# Mutating a nanobody against a nucleotidyl transferase domain protein

The target is a polymerase nucleotidyl transferase domain-containing protein from unclassified Desulfobacteraceae.

Target sequence: MQKNTVSDINELGKYLNQIHFFSELNTDKVGIFGSFARGENANDIDLLLEEPVDYEALIRIRLRMEKDLDKKADFVIRKFANPIILHRAEKGFEICYEISEMTCFIA

Starting nanobody: QVQLQESGGGLVQAGGSLRLSCTASGRTFSLIAMGWFRQAPGKDREFVAAISWLTGNTDNAGSVKGRFTISRDNAKNTVYLQMNSLKPEDTAVYYCAAAAYDDGRYTSTFYYWGQGTQVTVSS

The site spans helices and strands. The nanobody's framework meets target Tyr55 and Glu56, while CDR1 and CDR2 gather around target Phe80. CDR3 follows the target strand from Lys72 to Ile77 and reaches the helix bearing Leu58, Ile59 and Arg62.

All structures and outcomes here are computed predictions, and no binding has been measured. Numbering is sequential along each chain and follows no antibody scheme. Every mutated residue belongs to the nanobody, and each step is compared with the reference, the best design so far.

## Step 1: p.Ser52Met/p.Arg105Tyr

Ser52 in CDR2 rests against target Phe80. Arg105 in CDR3 forms salt bridges with target Glu66 and Asp74, near the like charges of Arg62 and Lys72. The pair comes out far behind in the prediction, with no reliable placement on the target. Methionine may crowd Phe80, but either mutation could be responsible.

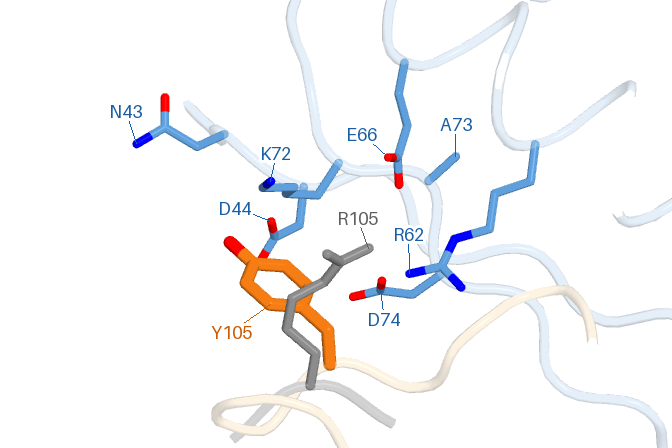
Overlay of p.Arg105Tyr on the reference pose, with the old side chain gray, the new one orange and target residues, including Glu66 and Asp74, blue. Each close-up shows one of several predicted models, with close polar atoms joined by dashes; some don't hold up in repeat predictions, and the text doesn't count them.

## Step 2: p.Asp59Glu/p.Tyr106Phe

Asp59 in CDR2 touches target Pro52 and hydrogen-bonds to Tyr55. Tyr106 in CDR3 lies against target Val76, Asn82 and Ile85, bonding to the Asn82 backbone. Predicted affinity is much lower, and the pose is uncertain. Lengthening the acid or removing the hydroxyl could each break a hydrogen bond.

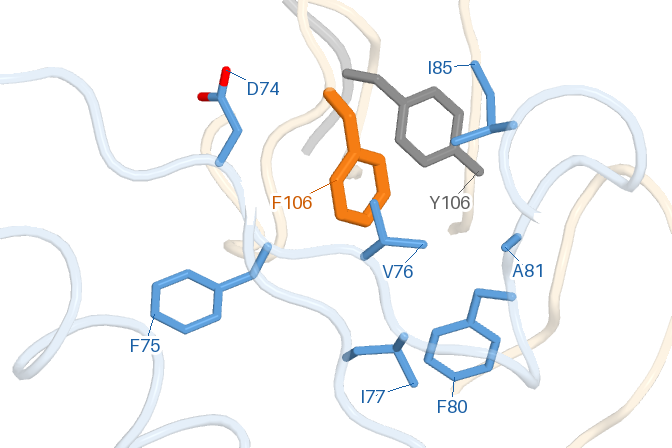
Overlay of p.Tyr106Phe on the reference pose, near target Val76 and Ile85.

## Step 3: p.Thr109Ile/p.Tyr111Phe

Both CDR3 residues contact target Arg62, and Thr109 also hydrogen-bonds to it and touches target Leu58. This variant is far inferior by the score. Isoleucine may be too bulky beside the helix, though no dependable structure emerges to show it.

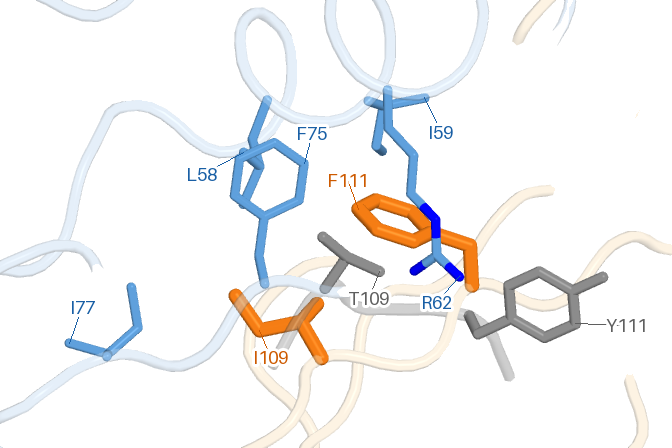
Mutations p.Thr109Ile/p.Tyr111Phe beside target Leu58, Ile59 and Arg62.

## Step 4: p.Asp59Gln/p.Thr109Ser

Asp59, which bonds to target Tyr55, becomes a longer amide, and Thr109, against target Leu58 and Arg62, loses a methyl group. The prediction puts the pair far behind and cannot settle on a complex. A disturbed hydrogen bond or thinner packing might account for it.

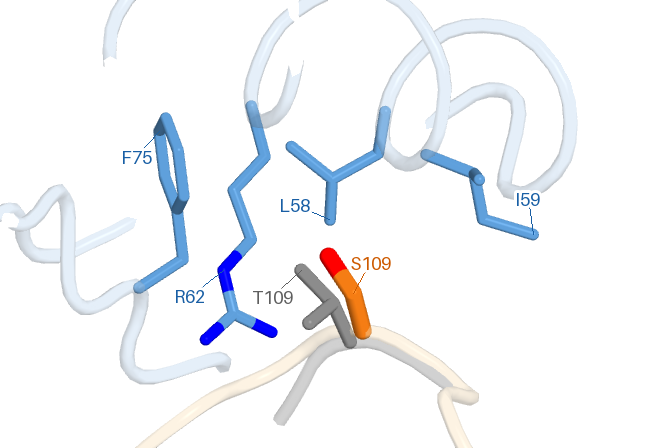
Overlay of p.Thr109Ser on the reference pose, near target Leu58 and Arg62.

## Step 5: p.Ile51Met/p.Asp59Trp

In CDR2, Ile51 only grazes target Phe80, while Asp59 sits against target Pro52 and Tyr55. Predicted affinity is far lower, with no trustworthy pose. A large indole may not fit where the short acid sits, although methionine could contribute.

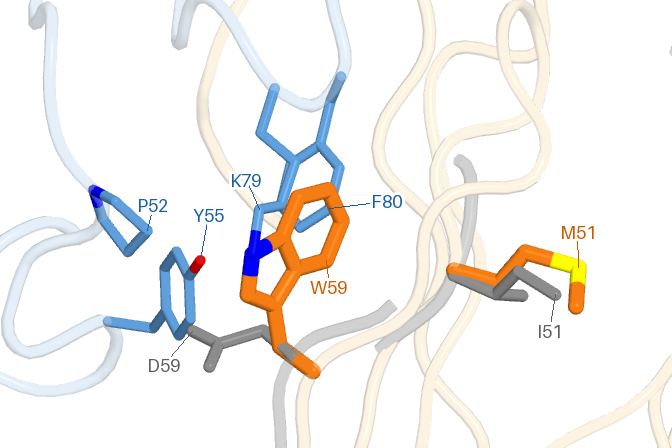
Overlay of p.Ile51Met/p.Asp59Trp on the reference pose, near target Pro52, Tyr55 and Phe80.

## Step 6: p.Arg105Asn

A short, neutral amide replaces the arginine that pairs with target Glu66 and Asp74. The variant comes out about level and is not kept. Asn105 retains only packing against target Asp74. Losing the salt bridges may be offset by relieving repulsion from target Arg62 and Lys72.

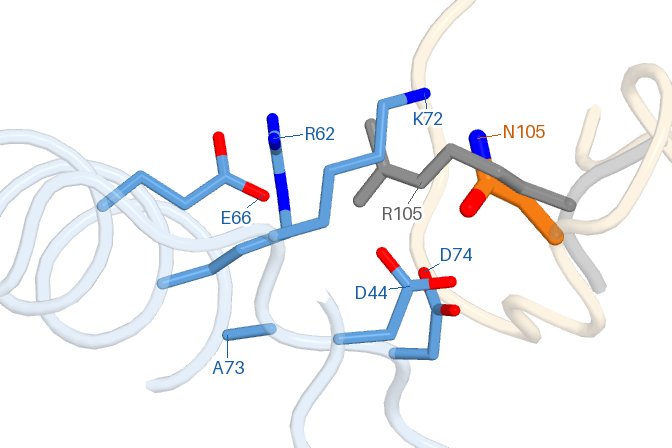
Mutation p.Arg105Asn among target Arg62, Glu66, Lys72 and Asp74.

## Step 7: p.Leu54Trp

Leu54 in CDR2 leans on target Asn82 and Pro83. Predicted affinity is essentially unchanged, so leucine stays. Tryptophan finds no lasting contact with the target, which suggests that the leucine's packing contributes little.

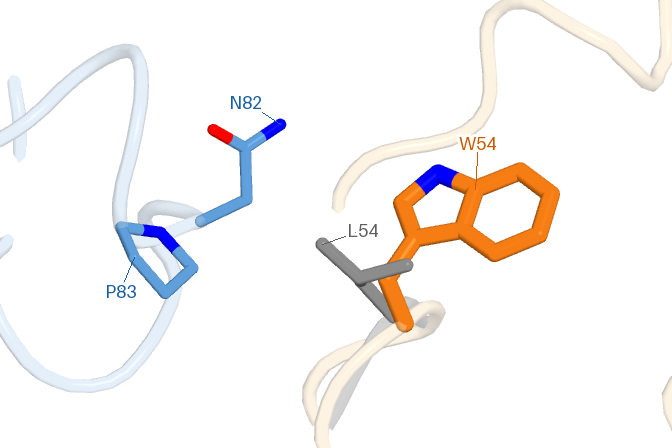
Mutation p.Leu54Trp with target Asn82 and Pro83.

## Step 8: p.Asn57Ile/p.Phe110Met

Asn57 in CDR2 hydrogen-bonds to the backbone of target Lys79, and Phe110 in CDR3 meets target Tyr55. By the score the pair is greatly inferior, and its placement is unresolved. Isoleucine has no side-chain hydrogen bond to offer and methionine has no ring, and either loss may matter.

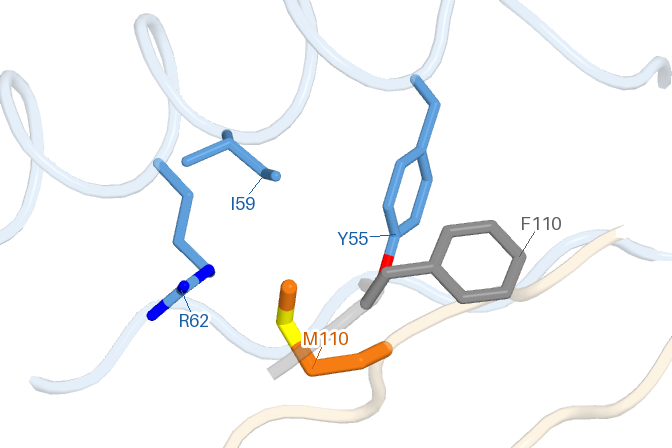
Mutation p.Phe110Met with target Tyr55, Ile59 and Arg62.

## Step 9: p.Ser108Thr/p.Thr109Arg

Ser108 in CDR3 bonds to the target backbone at Phe75 and Ile77, while Thr109 lies against target Leu58 and Arg62. The variant falls far behind in the prediction, without a credible pose. The new arginine may repel Arg62, or the branched threonine may disturb the strand pairing.

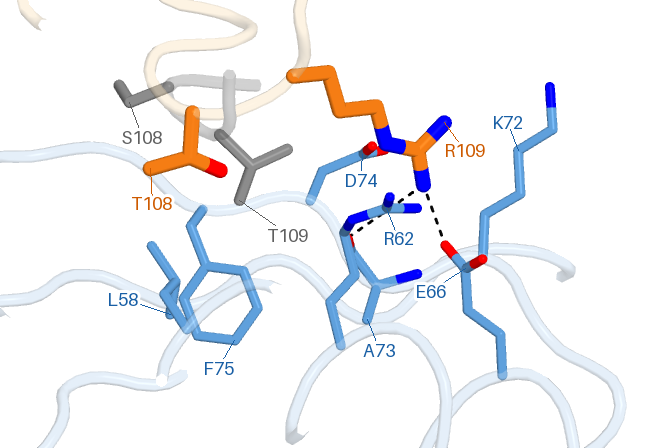
Mutations p.Ser108Thr/p.Thr109Arg near target Leu58, Arg62 and Phe75.

## Step 10: p.Asp59Arg

Asp59, beside target Pro52 and Tyr55, now changes alone. Predicted affinity is much lower, and no reliable complex forms. Every variant with a longer residue here has fared badly, which suggests that aspartate's short reach suits the bond to Tyr55. Arginine may also repel nearby target Lys79.

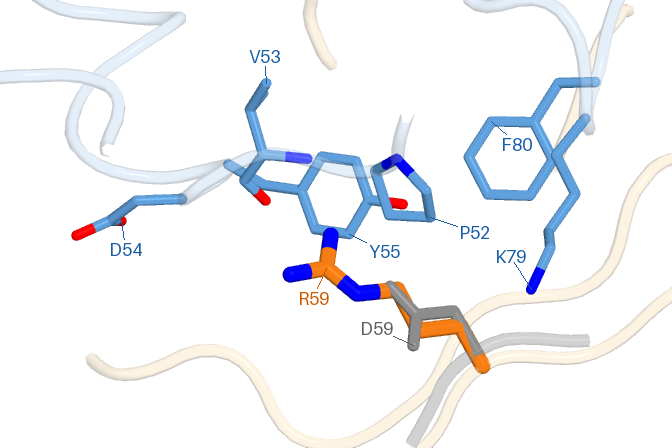
Overlay of p.Asp59Arg on the reference pose, near target Pro52, Tyr55 and Lys79.

## Step 11: p.Arg105Gln/p.Phe110Leu

Arg105 reaches target Glu66 and Asp74, and Phe110 presses against target Tyr55. The result is far inferior by the score, with an uncertain pose. Since position 105 tolerates neutral asparagine, suspicion falls on the lost ring at 110, as in step 8, though neither step isolates it.

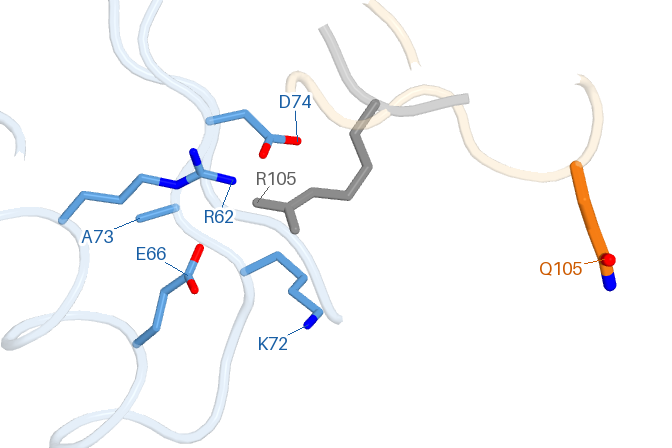
Overlay of p.Arg105Gln on the reference pose, near target Glu66 and Asp74.

## Step 12: p.Thr107Tyr/p.Ser108Trp

Both small CDR3 residues bond to the backbone of target Phe75, with Thr107 also touching target Arg62 and Ser108 bonding to target Ile77. The pair comes out behind in the prediction.

Tyr107 meets target Asp74. Trp108 keeps the backbone pairing and spreads over target Phe75, Val76, Ile77 and Phe80, but the side-chain hydrogen bonds disappear. Nanobody Ala33 and Ala50 lose target Phe80, and nanobody Tyr106 loses target Val76, so the added bulk seems to displace existing packing.

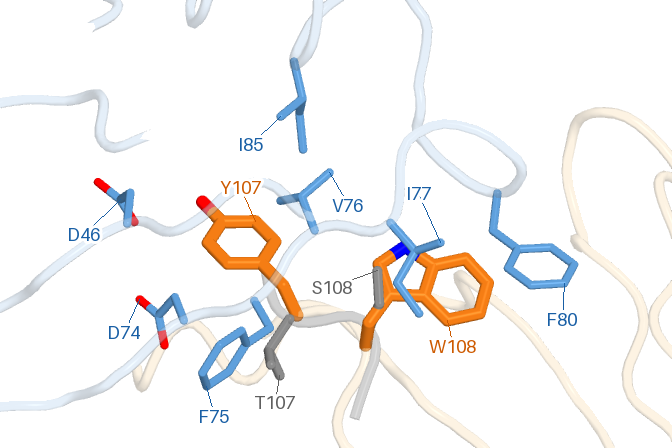
Mutations p.Thr107Tyr/p.Ser108Trp with target Asp74 to Ile77 and Phe80.

## Step 13: p.Thr107Ile

Thr107, which touches target Arg62 and bonds to the Phe75 backbone, loses its hydroxyl. The score is about even, and the starting design remains the reference. Ile107 merely brushes target Phe75, so this hydrogen bond appears dispensable.

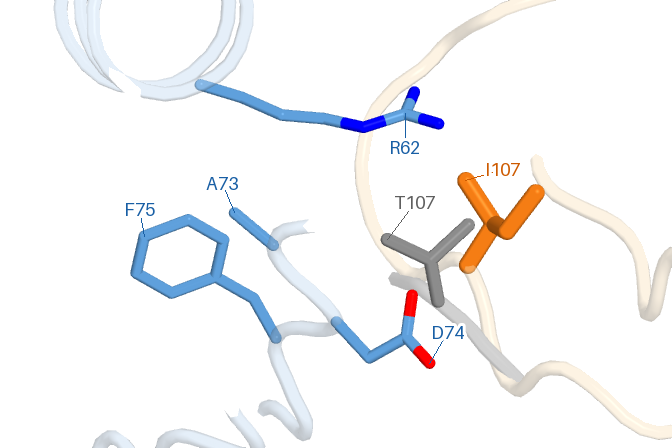
Mutation p.Thr107Ile near target Arg62, Asp74 and Phe75.

## Step 14: p.Tyr111Asp

Tyr111 in CDR3 lies against target Arg62. Predicted affinity is higher, and this variant becomes the reference. Asp111 forms a salt bridge with Arg62, while nanobody Thr107 gains contact with target Asp74. A complementary charge probably serves the arginine better than a neutral ring does.

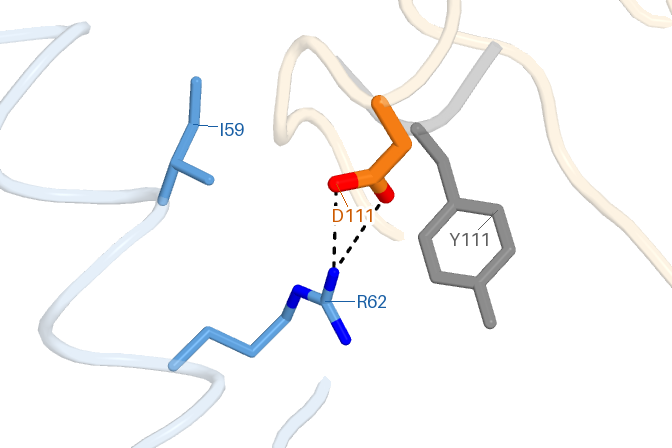
Mutation p.Tyr111Asp with target Ile59 and Arg62.

## Step 15: p.Ala99Asp

Ala99 in CDR3 has no persistent contact with the target. The variant comes out far behind the new reference and cannot be placed reliably. Interface contacts do not explain this, though a charge near the loop's base might alter its shape.

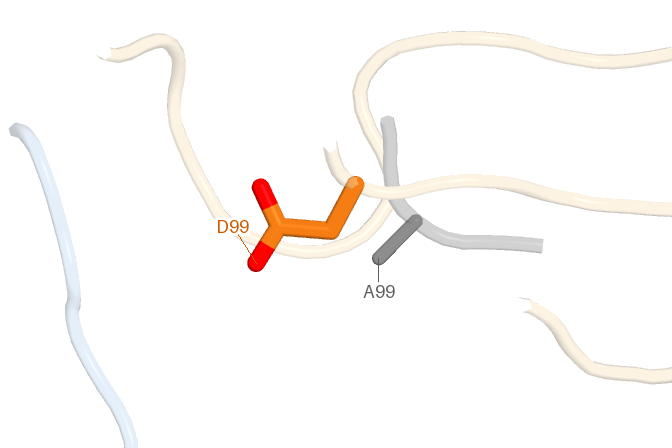
Mutation p.Ala99Asp, with no target residue close enough to draw.

## Step 16: p.Ala33Val/p.Thr109Val

Ala33 in CDR1 touches target Phe80. In the reference, Thr109 contacts target Leu58, Arg62 and Phe75 and hydrogen-bonds to Arg62. The pair is superior by the score and joins p.Tyr111Asp in the reference.

Val33 still meets Phe80, while Val109 gives up the hydrogen bond and adds target Ile59 to its packing. Nanobody Asp59 regains target Pro52, although nanobody Ile32 and Phe110 lose Phe80 and Ser108 loses its side-chain bond to target Phe75. Valine resembles threonine in shape and may better suit this largely nonpolar patch, but the gain cannot be assigned to either mutation alone.

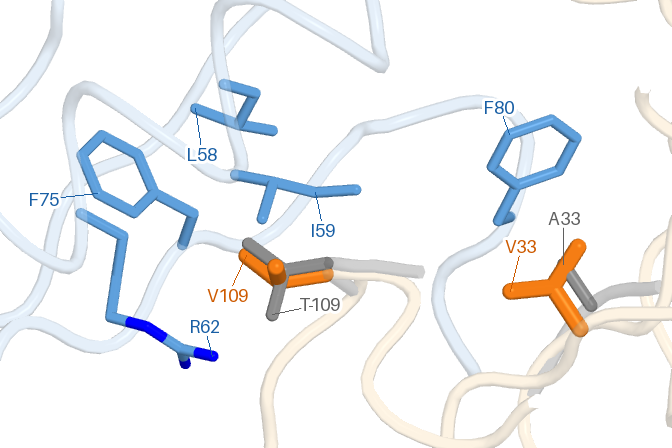
Mutations p.Ala33Val/p.Thr109Val with target Leu58, Ile59, Arg62, Phe75 and Phe80.

## Step 17: p.Ser52Thr/p.Leu54Val

Ser52 now touches target Phe80 and bonds to its backbone, and Leu54 rests on target Asn82. Predicted affinity is far lower. Thr52 keeps the packing without the bond, and Val54 makes no steady contact. Nanobody Asn57 also loses its bond to target Lys79 as contacts shift across the interface. Since step 7 tolerates lost contact at 54, branching at 52 is the likelier cause, though unproven.

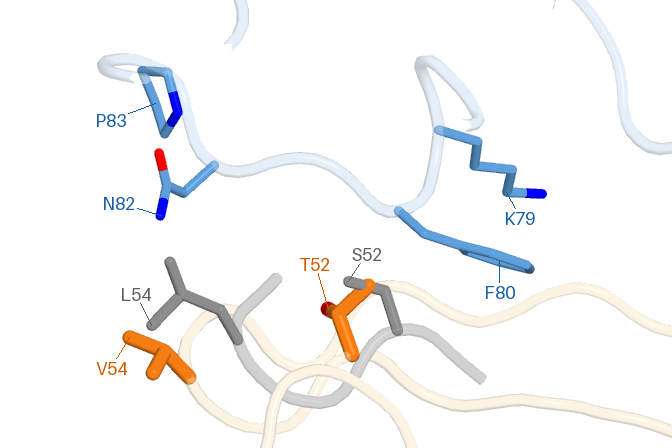
Mutations p.Ser52Thr/p.Leu54Val near target Lys79, Phe80 and Asn82.

## Step 18: p.Ile32Arg

Ile32 in CDR1 only skims target Phe80. This variant is inferior by the score. Arg32 finds no stable partner on the target, and nanobody Tyr106 loses its bond to target Asn82. Nanobody Arg105 moves away from target Arg62 and trades Glu66 for Asp44. The cost appears indirect, perhaps through a rearranged CDR3.

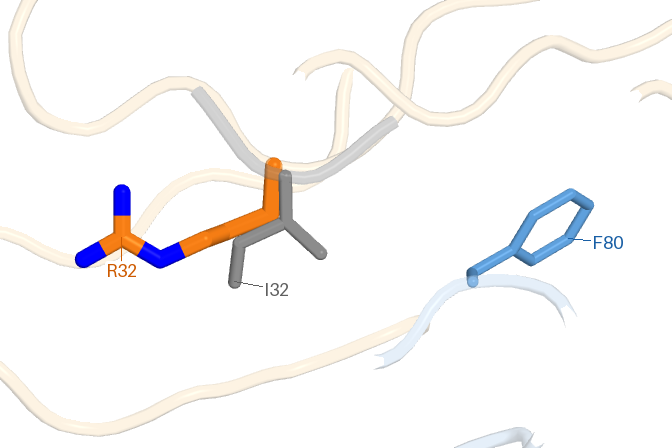
Mutation p.Ile32Arg with target Phe80.

## Step 19: p.Val109Asp

Val109 nestles among target Leu58, Ile59, Arg62 and Phe75. The mutation comes out far behind in the prediction, leaving no convincing pose. Burying a carboxylate among nonpolar side chains probably costs more than attraction to Arg62 can repay.

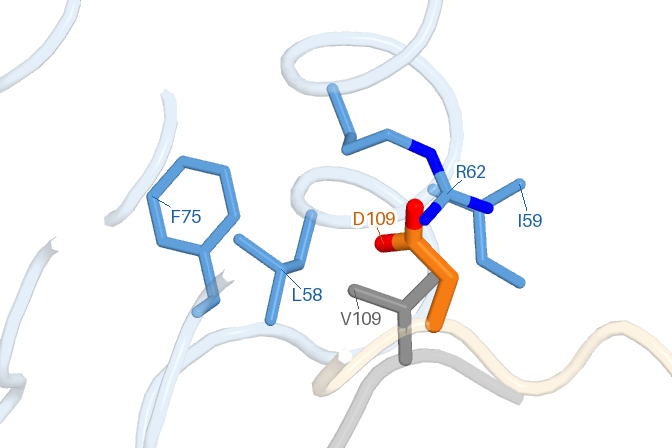
Overlay of p.Val109Asp on the reference pose, near target Leu58, Ile59, Arg62 and Phe75.

## The resulting design and what the target favors

The best design carries p.Ala33Val/p.Thr109Val/p.Tyr111Asp. Its predicted affinity is far higher than that of the starting nanobody, and its interface is modelled with moderate confidence.

Final sequence: QVQLQESGGGLVQAGGSLRLSCTASGRTFSLIVMGWFRQAPGKDREFVAAISWLTGNTDNAGSVKGRFTISRDNAKNTVYLQMNSLKPEDTAVYYCAAAAYDDGRYTSVFDYWGQGTQVTVSS

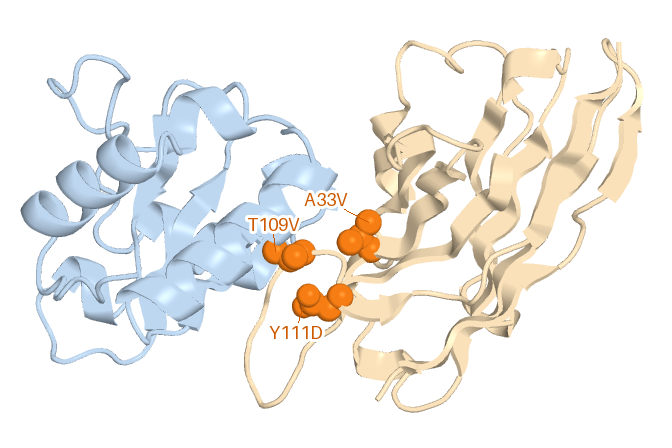
The final complex, with the target pale blue, the nanobody pale orange and the side chains that differ from the start as orange spheres.

The predictions favor different chemistry at neighboring positions around target Arg62. Nanobody position 111 benefits from aspartate, which pairs with the charge. Position 109 suits a compact, uncharged residue against target Leu58, Ile59 and Phe75. Valine there is favored together with valine at 33, against target Phe80.

They also favor keeping nanobody Asp59 at target Tyr55. Evidence from paired mutations, which is less direct, supports small hydrogen-bonding residues at nanobody positions 52, 57 and 108 along the target backbone, and the aromatic side chains of nanobody Tyr106 and Phe110. Positions 54, 105 and 107 each tolerate a substitution without gain, and the framework contacts remain untested.

The changes to avoid, by these predictions, are an acid at 99 or 109, arginine at 32 or 59, and large rings at 107 and 108 together. This target appears to prefer a binder with close-fitting side chains, intact backbone pairing, and any added charge placed where it has a partner and stays clear of the nonpolar patch.